# Reading an antibody interface, edit by edit

The target was the NAD(P)H-dependent FMN reductase from Nocardiopsis sp. L17-MgMaSL7.

Target sequence: MTIVGTARPYEPVQVVGVCGSLYGGSTEAALRVALNGAAEHGAQTELLVGSDLELPPYSPSMVGSDNVTRLLKAMTGADAIVLASPAYHGSISGLLKNALDCVEELGSHDPPYLDGKAVGCVSVGAGVQGAANTLRTLRDIAHALRAWPVPMGAALNSTQEMSKGVWDAAAHDKLRLVGRQVVDFALMSRGVGA

Starting antibody Fv, each chain numbered sequentially: VH: EVQLQQSGAELVRPGALVKLSCKASGFSIAIQVIHWVKQRPEQGLEWIGRITPLNDKIIYDPKFQGKASITADTSSNTAYLQLSSLTSEDTAVYYCARLVRRGGGYRMDYWGQGTSVTVSS VL: DIQMTQSPASLSVSVGETVTITCRASENIDNELAWYQQKQGKSPQLLVYAASNLEDGVPSRFSGSGSGTQYSLKINSLQSEDFGNYYCQHYDLGRPFTFGGGTKLEIK

A model of the two together, with the target as the first chain:
Amino acid sequence: MTIVGTARPYEPVQVVGVCGSLYGGSTEAALRVALNGAAEHGAQTELLVGSDLELPPYSPSMVGSDNVTRLLKAMTGADAIVLASPAYHGSISGLLKNALDCVEELGSHDPPYLDGKAVGCVSVGAGVQGAANTLRTLRDIAHALRAWPVPMGAALNSTQEMSKGVWDAAAHDKLRLVGRQVVDFALMSRGVGA
Amino acid sequence: EVQLQQSGAELVRPGALVKLSCKASGFSIAIQVIHWVKQRPEQGLEWIGRITPLNDKIIYDPKFQGKASITADTSSNTAYLQLSSLTSEDTAVYYCARLVRRGGGYRMDYWGQGTSVTVSS
Amino acid sequence: DIQMTQSPASLSVSVGETVTITCRASENIDNELAWYQQKQGKSPQLLVYAASNLEDGVPSRFSGSGSGTQYSLKINSLQSEDFGNYYCQHYDLGRPFTFGGGTKLEIK
């Protein structure tokens, strides 16, 4: 019997989190909980936030920057990605959307875009409708970039599920499950069970 | 304005080594894919290989394995093609080109002007 | 590796005529094919990508078509500046990229 898909069964899964808001807010706090869930499940994690997302507006004629190169290198090297966004006007932040637009530059790469990667999606809004619509948008973008959105998505209400900068237990459970699922998918893709 | 500016013509002896350059302006090679193409006198185009500087992935056509070495220096925004153990079969014009997939199709949208390499004894 | 068979190898035609150049792939390439023009002493220039998409700035007398293993470049009402060499090329990220053998378009 031949063992298939076990080339690197014991290397830690690499998970990159991309935060669609600036430092210290509820979106970053949610993303850190999800990444901690991935780390508890054996992953090595990296967080891109704040100045890491100071990118030029994307266009086909964009001149690269150190931050664009760092972003794309982190995404390319990751086995899985967790995207977190505040709900702005029923959708993701412009900050995150611009970062995701830069992934167009990976279209000529092998693999292209985010092909083969698991994506966890987290949205944070002051109301339920905004968070839900934003989560839907994140999943649509992940599909368009050829990624695999994991089944658990966290649409969180910061006014009802967060107190004194800390997400409540139910929100923590959802966020840690997102983190676990991206690791589980990455391990399954290697042909190794968790 | 996207440009690929290649180094000047080379006259070299058999057995020697030559390193050709392809300097990009108007875009960063750090996040792009650069291809090299050979064209012998009065003949068609042959794909040599490509480099993806972002992850240092280099792929060669099998017949250029051991003949060609493709590198990139992102700080100078320049890709290089090195050819070793030169013979008369290596006398050709060598092009660099950028590969893109913007708008849903792969294409080499910009080409360098070419570098002529002449191998003579 | 995918083999690209391009025909004819050469054509001798007059200004104003319509020409068709064909390219056959050894296996299905799912429209991942481009056409290039190379004038004497110059680098190749992109005409068509994804089998049928005309690159910006290319005259509308050029058109690409085909699917599967069979592809064509058509030049309607040929102009004097259209003489030169034409090449097809397939792309597959997992394999070497290959060019067709070329078609030389000459003035009759």
């Amino acid at each position: 019997m031949t063992i298939v898909g076990t080339a690197r069964p014991y290397e830690p899964v690499q998970v990159v989190g991309v935060c669609g808001s600036l430092y210290g807010g509820s979106t970053e706090a949610a993303l850190r909980v999800a990444l901690n869930g991935a780390a508890e499940h054996g992953a090595q994690t990296e967080l891109l936030v704040g100045s890491d997302l100071e990118l030029p507006p994307y266009s086909p004629s964009m001149v690269g920057s150190d931050n664009v190169t760092r972003l794309l290198k982190a995404m390319t090297g990751a086995d899985a990605i967790v995207l977190a966004s505040p709900a702005y006007h029923g959708s993701i932040s412009g900050l995150l959307k611009n970062a995701l637009d830069c992934v167009e530059e990976l279209g000529s790469h092998d693999p292209p875009y985010l092909d083969g990667k698991a994506v966890g999606c987290v949205s944070v809004g002051a109301g339920v409708q905004g968070a839900a619509n934003t989560l839907r948008t994140l999943r649509d973008i992940a599909h368009a970039l050829r990624a695999w959105p994991v089944p658990m998505g966290a649409a969180l209400n910061s006014t009802q599920e967060m107190s004194k900068g800390v997400w409540d237990a139910a929100a923590h459970d959802k966020l840690r499950l997102v983190g676990r699922q991206v690791v589980d998918f990455a391990l399954m893709s290697r042909g190794v069970g968790a | 304005e996207v440009q690929l500016q290649q180094s000047g013509a080379e006259l070299v002896r058999p057995g020697a080594l030559v390193k050709l350059s392809c300097k990009a302006s108007g875009f960063s090679i750090a996040i792009q894919v650069i291809h090299w193409v050979k064209q012998r006198p009065e003949q068609g185009l042959e794909w040599i290989g490509r480099i993806t500087p972002l992850n240092d992935k280099i792929i060669y056509d099998p017949k250029f394995q051991g003949k060609a070495s493709i590198t990139a220096d992102t700080s100078s925004n320049t890709a290089y093609l090195q050819l070793s153990s030169l013979t008369s079969e290596d006398t050709a014009v060598y092009y660099c080109a950028r590969l893109v997939r913007r708008g849903g199709g792969y294409r080499m949208d910009y080409w360098g002007q070419g570098t002529s390499v002449t191998v003579s004894s | 590796d995918i083999q690209m068979t391009q025909s004819p190898a050469s054509l001798s035609v007059s200004v104003g005529e319509t020409v068709t150049i064909t390219c056959r792939a050894s296996e299905n390439i799912d429209n991942e094919l481009a056409w290039y023009q190379q004038k004497q002493g110059k680098s190749p220039q992109l005409l068509v990508y994804a089998a049928s998409n005309l690159e910006d700035g290319v005259p509308s007398r050029f058109s690409g078509s085909g699917s599967g293993t069979q592809y064509s470049l058509k030049i309607n009402s040929l102009q004097s500046e259209d003489f030169g060499n034409y090449y097809c090329q397939h792309y597959d990220l997992g394999r070497p990229f290959t060019f067709g053998g070329g078609t030389k378009l000459e003035i009759k």

All structures and binding changes described here are computational predictions, not experimental observations.

## 1. Edits in CDR-H1 and CDR-H3

Due to H:Ala30Gln/H:Arg101Gln/H:Arg102Lys, the predicted interaction was undermined. (H: and L: mark the antibody's heavy and light chains; unprefixed residues belong to the target.) In the parent sequence, meaning the best design so far, H:Ala30 only grazed Thr69. H:Arg101 lay against Gly107 and hydrogen-bonded to Tyr113, despite the like charge of nearby Arg146. H:Arg102 hydrogen-bonded to the Pro60 backbone and formed a salt bridge with Glu105. The candidate could not be placed reliably, so lost arginine contacts were only a plausible cause.

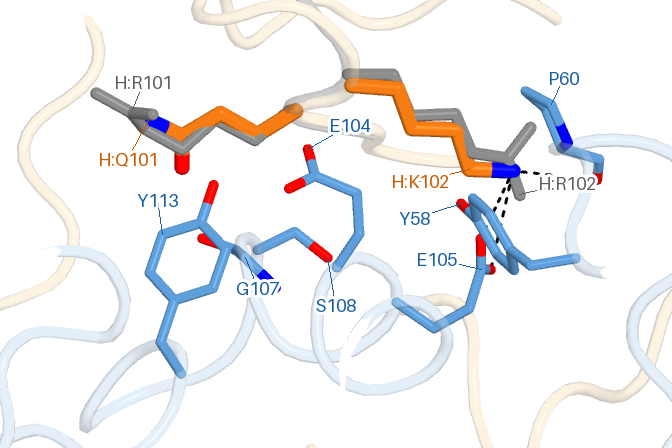
H:Arg101Gln/H:Arg102Lys near Pro60, Glu105, Gly107 and Tyr113, with old side chains gray, new ones orange and target residues blue. The close-ups each come from a single predicted structure, whose polar contacts are dashed; a bond that most other predictions lack is treated as absent in the text.

## 2. Edits in CDR-H1 and CDR-H2

The next candidate carried H:Ser28Thr/H:Gln32Tyr/H:Thr52Leu; relative to the parent sequence, predicted binding persisted essentially unchanged. Tyrosine preserved the hydrogen bond to Glu105, leucine still packed on His109, and H:Thr28 picked up Thr69. Meanwhile, H:Ile31 traded Thr69 for Lys73, and H:Leu54 left Leu72 and Lys73. Gains and losses may have cancelled, and the edits were not kept.

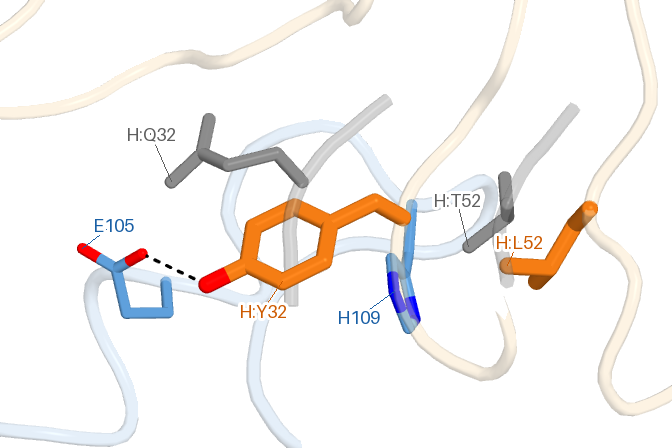
H:Gln32Tyr/H:Thr52Leu with Glu105 and His109.

## 3. An edit in CDR-H2

With H:Lys57Leu, the binder was predicted to grip the target far worse. The lysine had formed a salt bridge with Asp110 and a hydrogen bond to its backbone. Leucine's side chain can do neither, which probably explained the decline, although no dependable bound structure emerged.

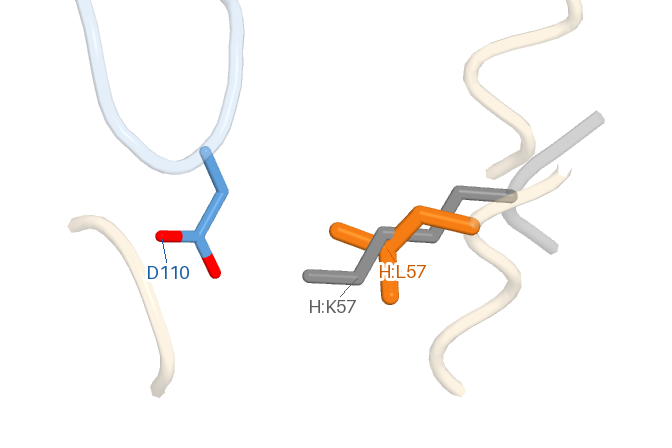
H:Lys57Leu with Asp110.

## 4. Edits in CDR-H3 and CDR-L3

Due to H:Val100Gln/L:Leu93Gly, the modelled interaction was weakened. H:Val100 had only brushed Ser108, whereas L:Leu93 had packed against Asp110 and Pro112. Glycine offers no side chain to cover a proline ring, but the candidate's placement was uncertain and either edit could have been responsible.

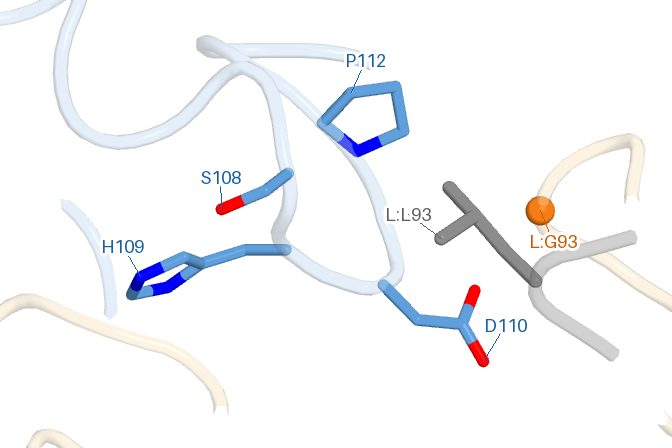
L:Leu93Gly beside Ser108, His109, Asp110 and Pro112.

## 5. Edits in CDR-H3 and CDR-L3

The candidate H:Val100Ile/H:Arg101Thr/L:Leu93Phe came next; predicted binding deteriorated sharply, and its position on the target was unresolved. Threonine was probably too short to reach Tyr113 as arginine had, and phenylalanine may have crowded Pro112. The effect of enlarging H:Val100, at the edge of Ser108, could not be separated from these.

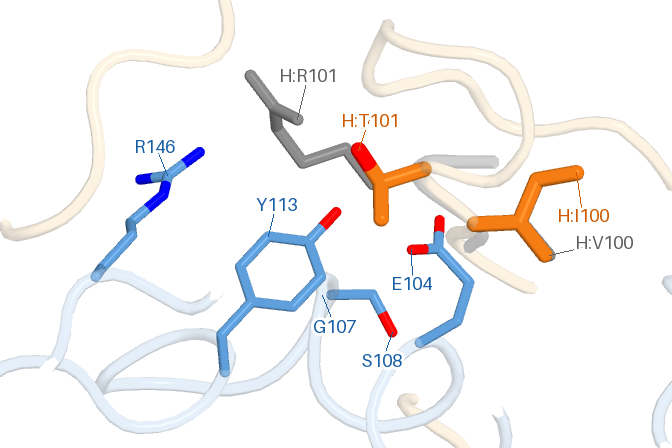
H:Val100Ile/H:Arg101Thr near Gly107, Ser108, Tyr113 and Arg146.

## 6. Edits in CDR-H1 and CDR-L3

With H:Gln32Ala/L:Leu93Val, the binder was expected to grip the target better, and this candidate became the parent sequence. Alanine gave up the hydrogen bond to Glu105 and only skimmed His109. Valine retained Pro112 but no longer packed on Asp110. The contacts did not explain the gain, though withdrawing a nonpolar group from a charged aspartate might have helped.

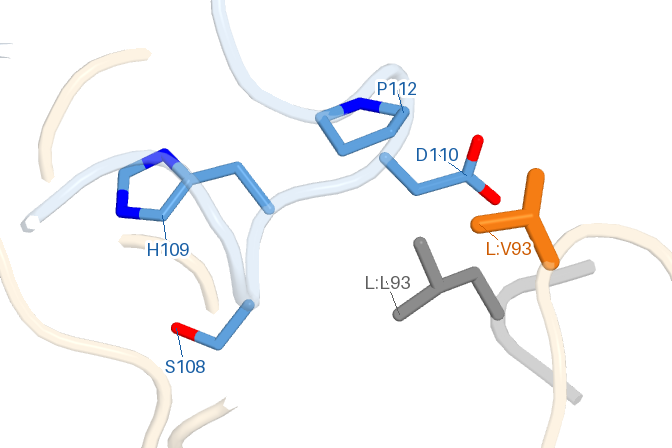
L:Leu93Val beside Ser108, His109, Asp110 and Pro112.

## 7. An edit in CDR-H2

Due to H:Arg50Ser, the predicted interaction was scarcely disturbed, and the parent sequence was retained. The arginine's salt bridge with Asp110 disappeared, and serine made no lasting contact. Exposed salt bridges often contribute little because their partners must shed water, and H:Lys57 may have been partner enough for Asp110.

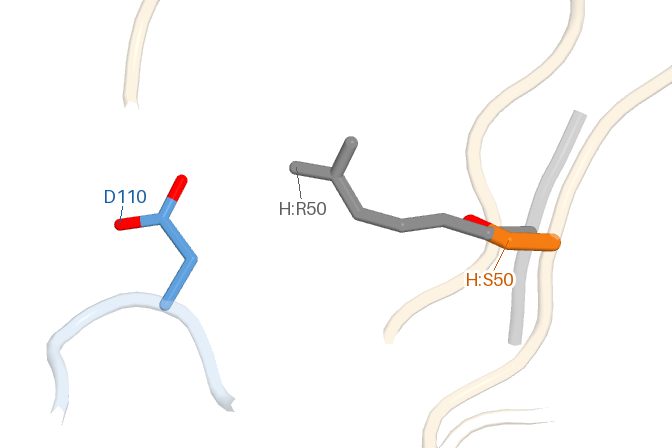
H:Arg50Ser with Asp110.

## 8. Edits in CDR-H1 and CDR-L1

For H:Ile31Leu/H:Ala32Gln/L:Asp30Phe, computed binding deteriorated greatly, leaving no trustworthy complex. H:Ile31 had nestled against Thr69, Leu72 and Glu105 while its backbone hydrogen-bonded to His109. Leucine branches differently and may have fitted that site poorly. However, the candidate also restored glutamine at H:32, near His109, and put an aromatic ring at L:30, which had made no persistent contact.

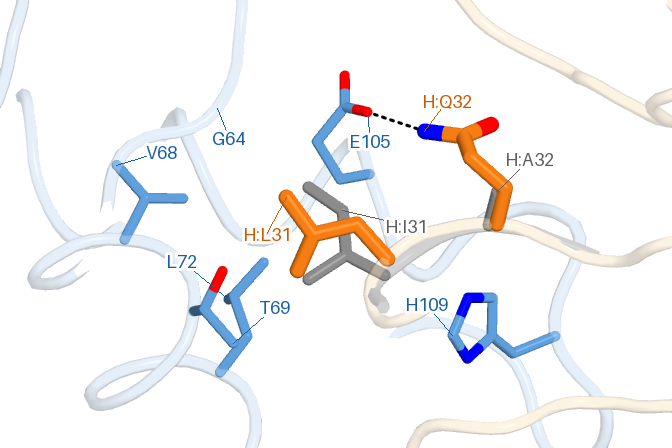
H:Ile31Leu/H:Ala32Gln near Thr69, Leu72, Glu105 and His109.

## 9. An edit in CDR-H2

With H:Leu54Gln, the binder's predicted grip was far worse. Leucine had packed against Leu72, Lys73 and His109; glutamine instead lay on Thr76 and hydrogen-bonded to its backbone. Elsewhere, amid other shifts, L:Val93 lost Pro112 and H:Lys57 lost its bond to the Asp110 backbone. The new polar contact apparently could not replace nonpolar packing between the target's helix and loop.

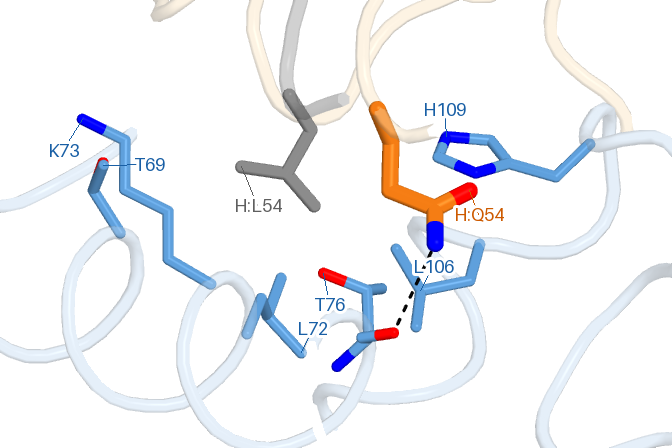
H:Leu54Gln among Leu72, Lys73, Thr76 and His109.

## 10. Edits in all heavy-chain CDRs

Due to H:Ser28Arg/H:Asn55Gln/H:Val100Thr, the modelled interaction was reinforced, and all three edits were carried forward. Serine had only grazed Gly64 and Thr69, whereas arginine packed on Ser65 and formed a salt bridge with Asp66. Glutamine, longer than asparagine, turned a glancing contact with Thr76 into packing on Thr76 and His109. H:Thr100, like valine, merely brushed Ser108. The added reach plausibly outweighed the backbone hydrogen bonds lost from H:Leu99 to Ser108 and from H:Gly103 to Glu104, though no edit was tested alone.

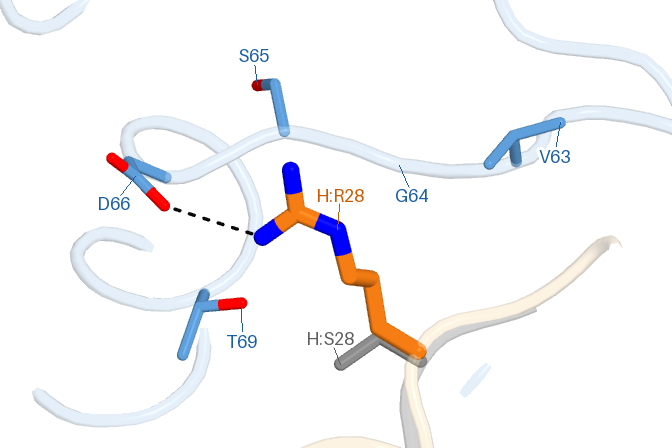
H:Ser28Arg near Gly64, Ser65, Asp66 and Thr69.

## 11. Edits in CDR-H1

The following candidate carried H:Arg28Ala/H:Ile31Gln/H:Val33His; predicted binding deteriorated steeply, and the binding arrangement was uncertain. Alanine could not pair with Asp66, glutamine brought polarity where isoleucine had met Leu72, and histidine added bulk where valine had packed on Ser108 and His109. Any of these might have hurt.

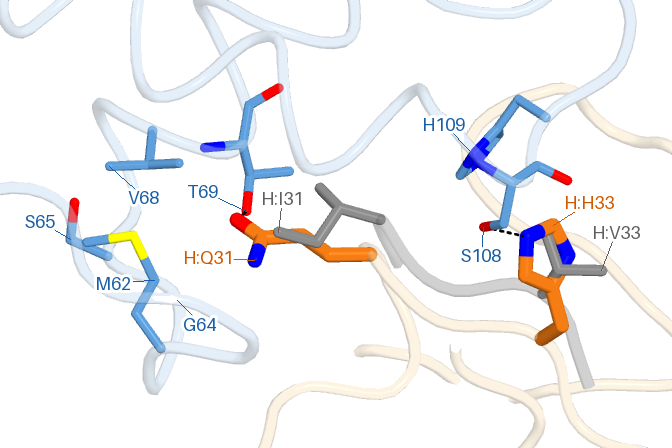
H:Ile31Gln/H:Val33His near Thr69, Ser108 and His109.

## 12. Edits in CDR-H3

With H:Arg102Asn/H:Gly103Ser, the binder was predicted to hold the target much less well. Arginine had packed on Pro60 and hydrogen-bonded to its backbone, but the shorter asparagine only skimmed Pro60 and Glu104. Serine lost glycine's faint contact with Glu104. Reduced reach was a likely cause, although replacing glycine could also have restricted the loop's shape.

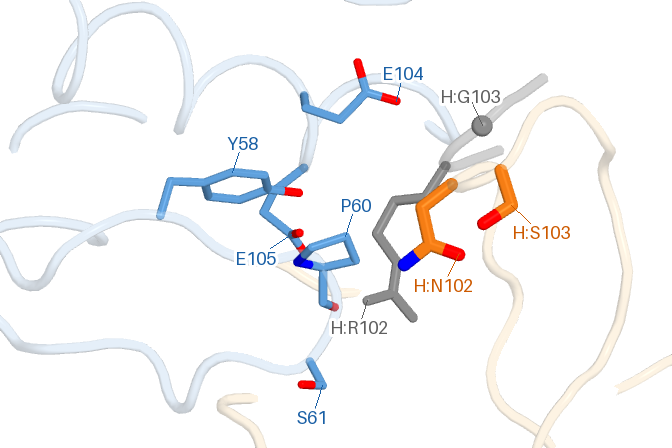
H:Arg102Asn/H:Gly103Ser near Tyr58, Pro60, Glu104 and Glu105.

## 13. Edits in CDR-H1

Due to H:Gly26Leu/H:Ala30Gly, the computed interaction was undermined. Leucine made no more of Val63 than glycine had, and H:Gly30 lost alanine's light touch on Thr69. Such small contact changes explained little; moving a glycine may have altered the loop's backbone preferences.

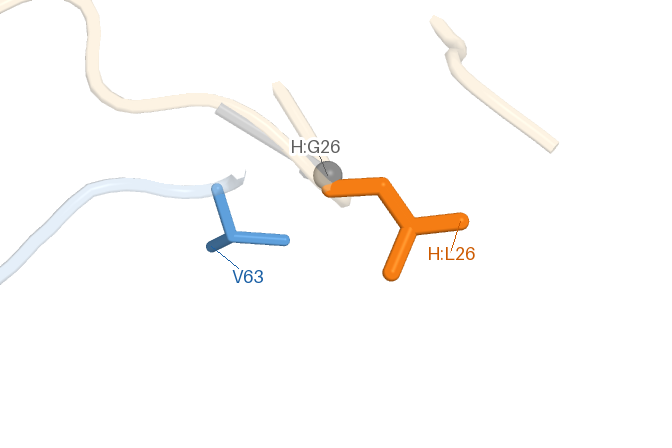
H:Gly26Leu with Val63.

## 14. An edit in CDR-H2

For H:Thr52Ser, predicted binding improved, making this candidate the parent sequence. Threonine had packed on His109, whereas serine hydrogen-bonded to it. H:Leu54 gained packing on Thr76, and H:Gln55 exchanged its packing there for hydrogen bonds to Thr76 and the Pro111 backbone. Removing a methyl group seemingly let the hydroxyl and the surrounding loop settle more favorably.

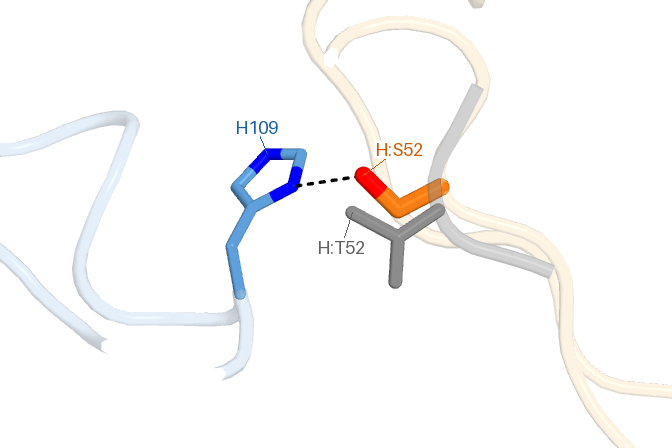
H:Thr52Ser with His109.

## 15. Edits in CDR-H2, CDR-H3 and CDR-L3

With H:Ser52Thr/H:Thr100Val/L:Val93Leu, the binder's expected grip was worse. Position H:52 reverted from hydrogen bonding to packing on His109, while H:Leu54 lost Thr76 and its backbone bond to Lys73, and H:Gln55 lost its hydrogen bond to Thr76. L:Leu93 regained Asp110, and H:Val100 still only brushed Ser108. Undoing the serine edit could account for the decline, but the other reversions may have contributed.

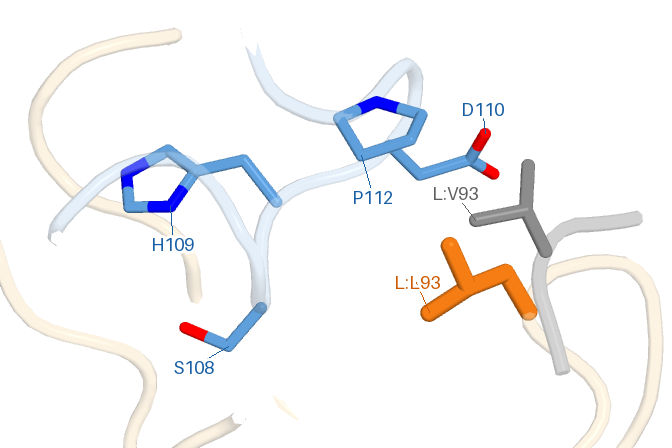
L:Val93Leu beside Ser108, His109, Asp110 and Pro112.

## 16. An edit in CDR-H2

Due to H:Lys57His, the predicted interaction was weakened. Histidine kept the hydrogen bond to the Asp110 backbone but lost the salt bridge, as expected of a mostly neutral side chain. Together with the larger decline for leucine in an earlier parent sequence, this suggested that charge and hydrogen bonding both mattered here.

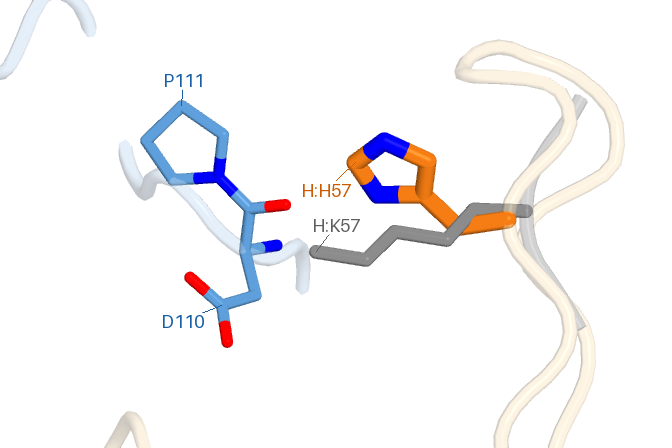
H:Lys57His with Asp110 and Pro111.

## The resulting design and what the target favors

Candidate 14 was the best overall, with a confidently modelled interface and far better predicted binding than the starting antibody. It carried H:Ser28Arg/H:Gln32Ala/H:Thr52Ser/H:Asn55Gln/H:Val100Thr/L:Leu93Val.

Final sequence: VH: EVQLQQSGAELVRPGALVKLSCKASGFRIAIAVIHWVKQRPEQGLEWIGRISPLQDKIIYDPKFQGKASITADTSSNTAYLQLSSLTSEDTAVYYCARLTRRGGGYRMDYWGQGTSVTVSS VL: DIQMTQSPASLSVSVGETVTITCRASENIDNELAWYQQKQGKSPQLLVYAASNLEDGVPSRFSGSGSGTQYSLKINSLQSEDFGNYYCQHYDVGRPFTFGGGTKLEIK

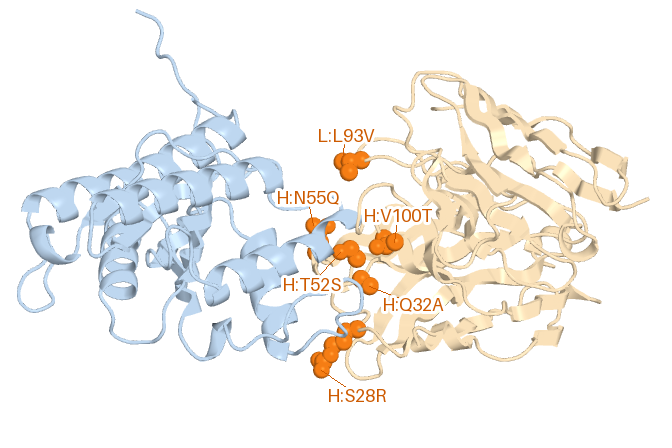
The whole final complex, with the target pale blue, the binder pale orange and side chains differing from the start as orange spheres.

The predictions favored a close fit of CDR-H2 to the target's His109–Pro111 loop and the helix bearing Leu72, Lys73 and Thr76. Single edits gave the clearest evidence: nonpolar leucine at H:54, a small hydroxyl at H:52 for His109, and positively charged lysine at H:57 for Asp110. The salt bridge from H:Arg50 appeared dispensable.

Combined edits supported the rest more tentatively. They favored branched nonpolar residues at H:31 against Thr69 and Leu72, at H:33 against Ser108 and His109, and at L:93, where compact valine met Pro112. They also favored alanine at H:32, glutamine at H:55 for Thr76, and long arginines at H:28 for Asp66, H:101 for Tyr113, and H:102 for Pro60 and Glu105.

The predictions argued against making H:54 polar or removing the charge at H:57 and, less certainly, against shortening the CDR-H3 arginines, reshaping H:Ile31 or replacing the loop glycines at H:26 and H:103.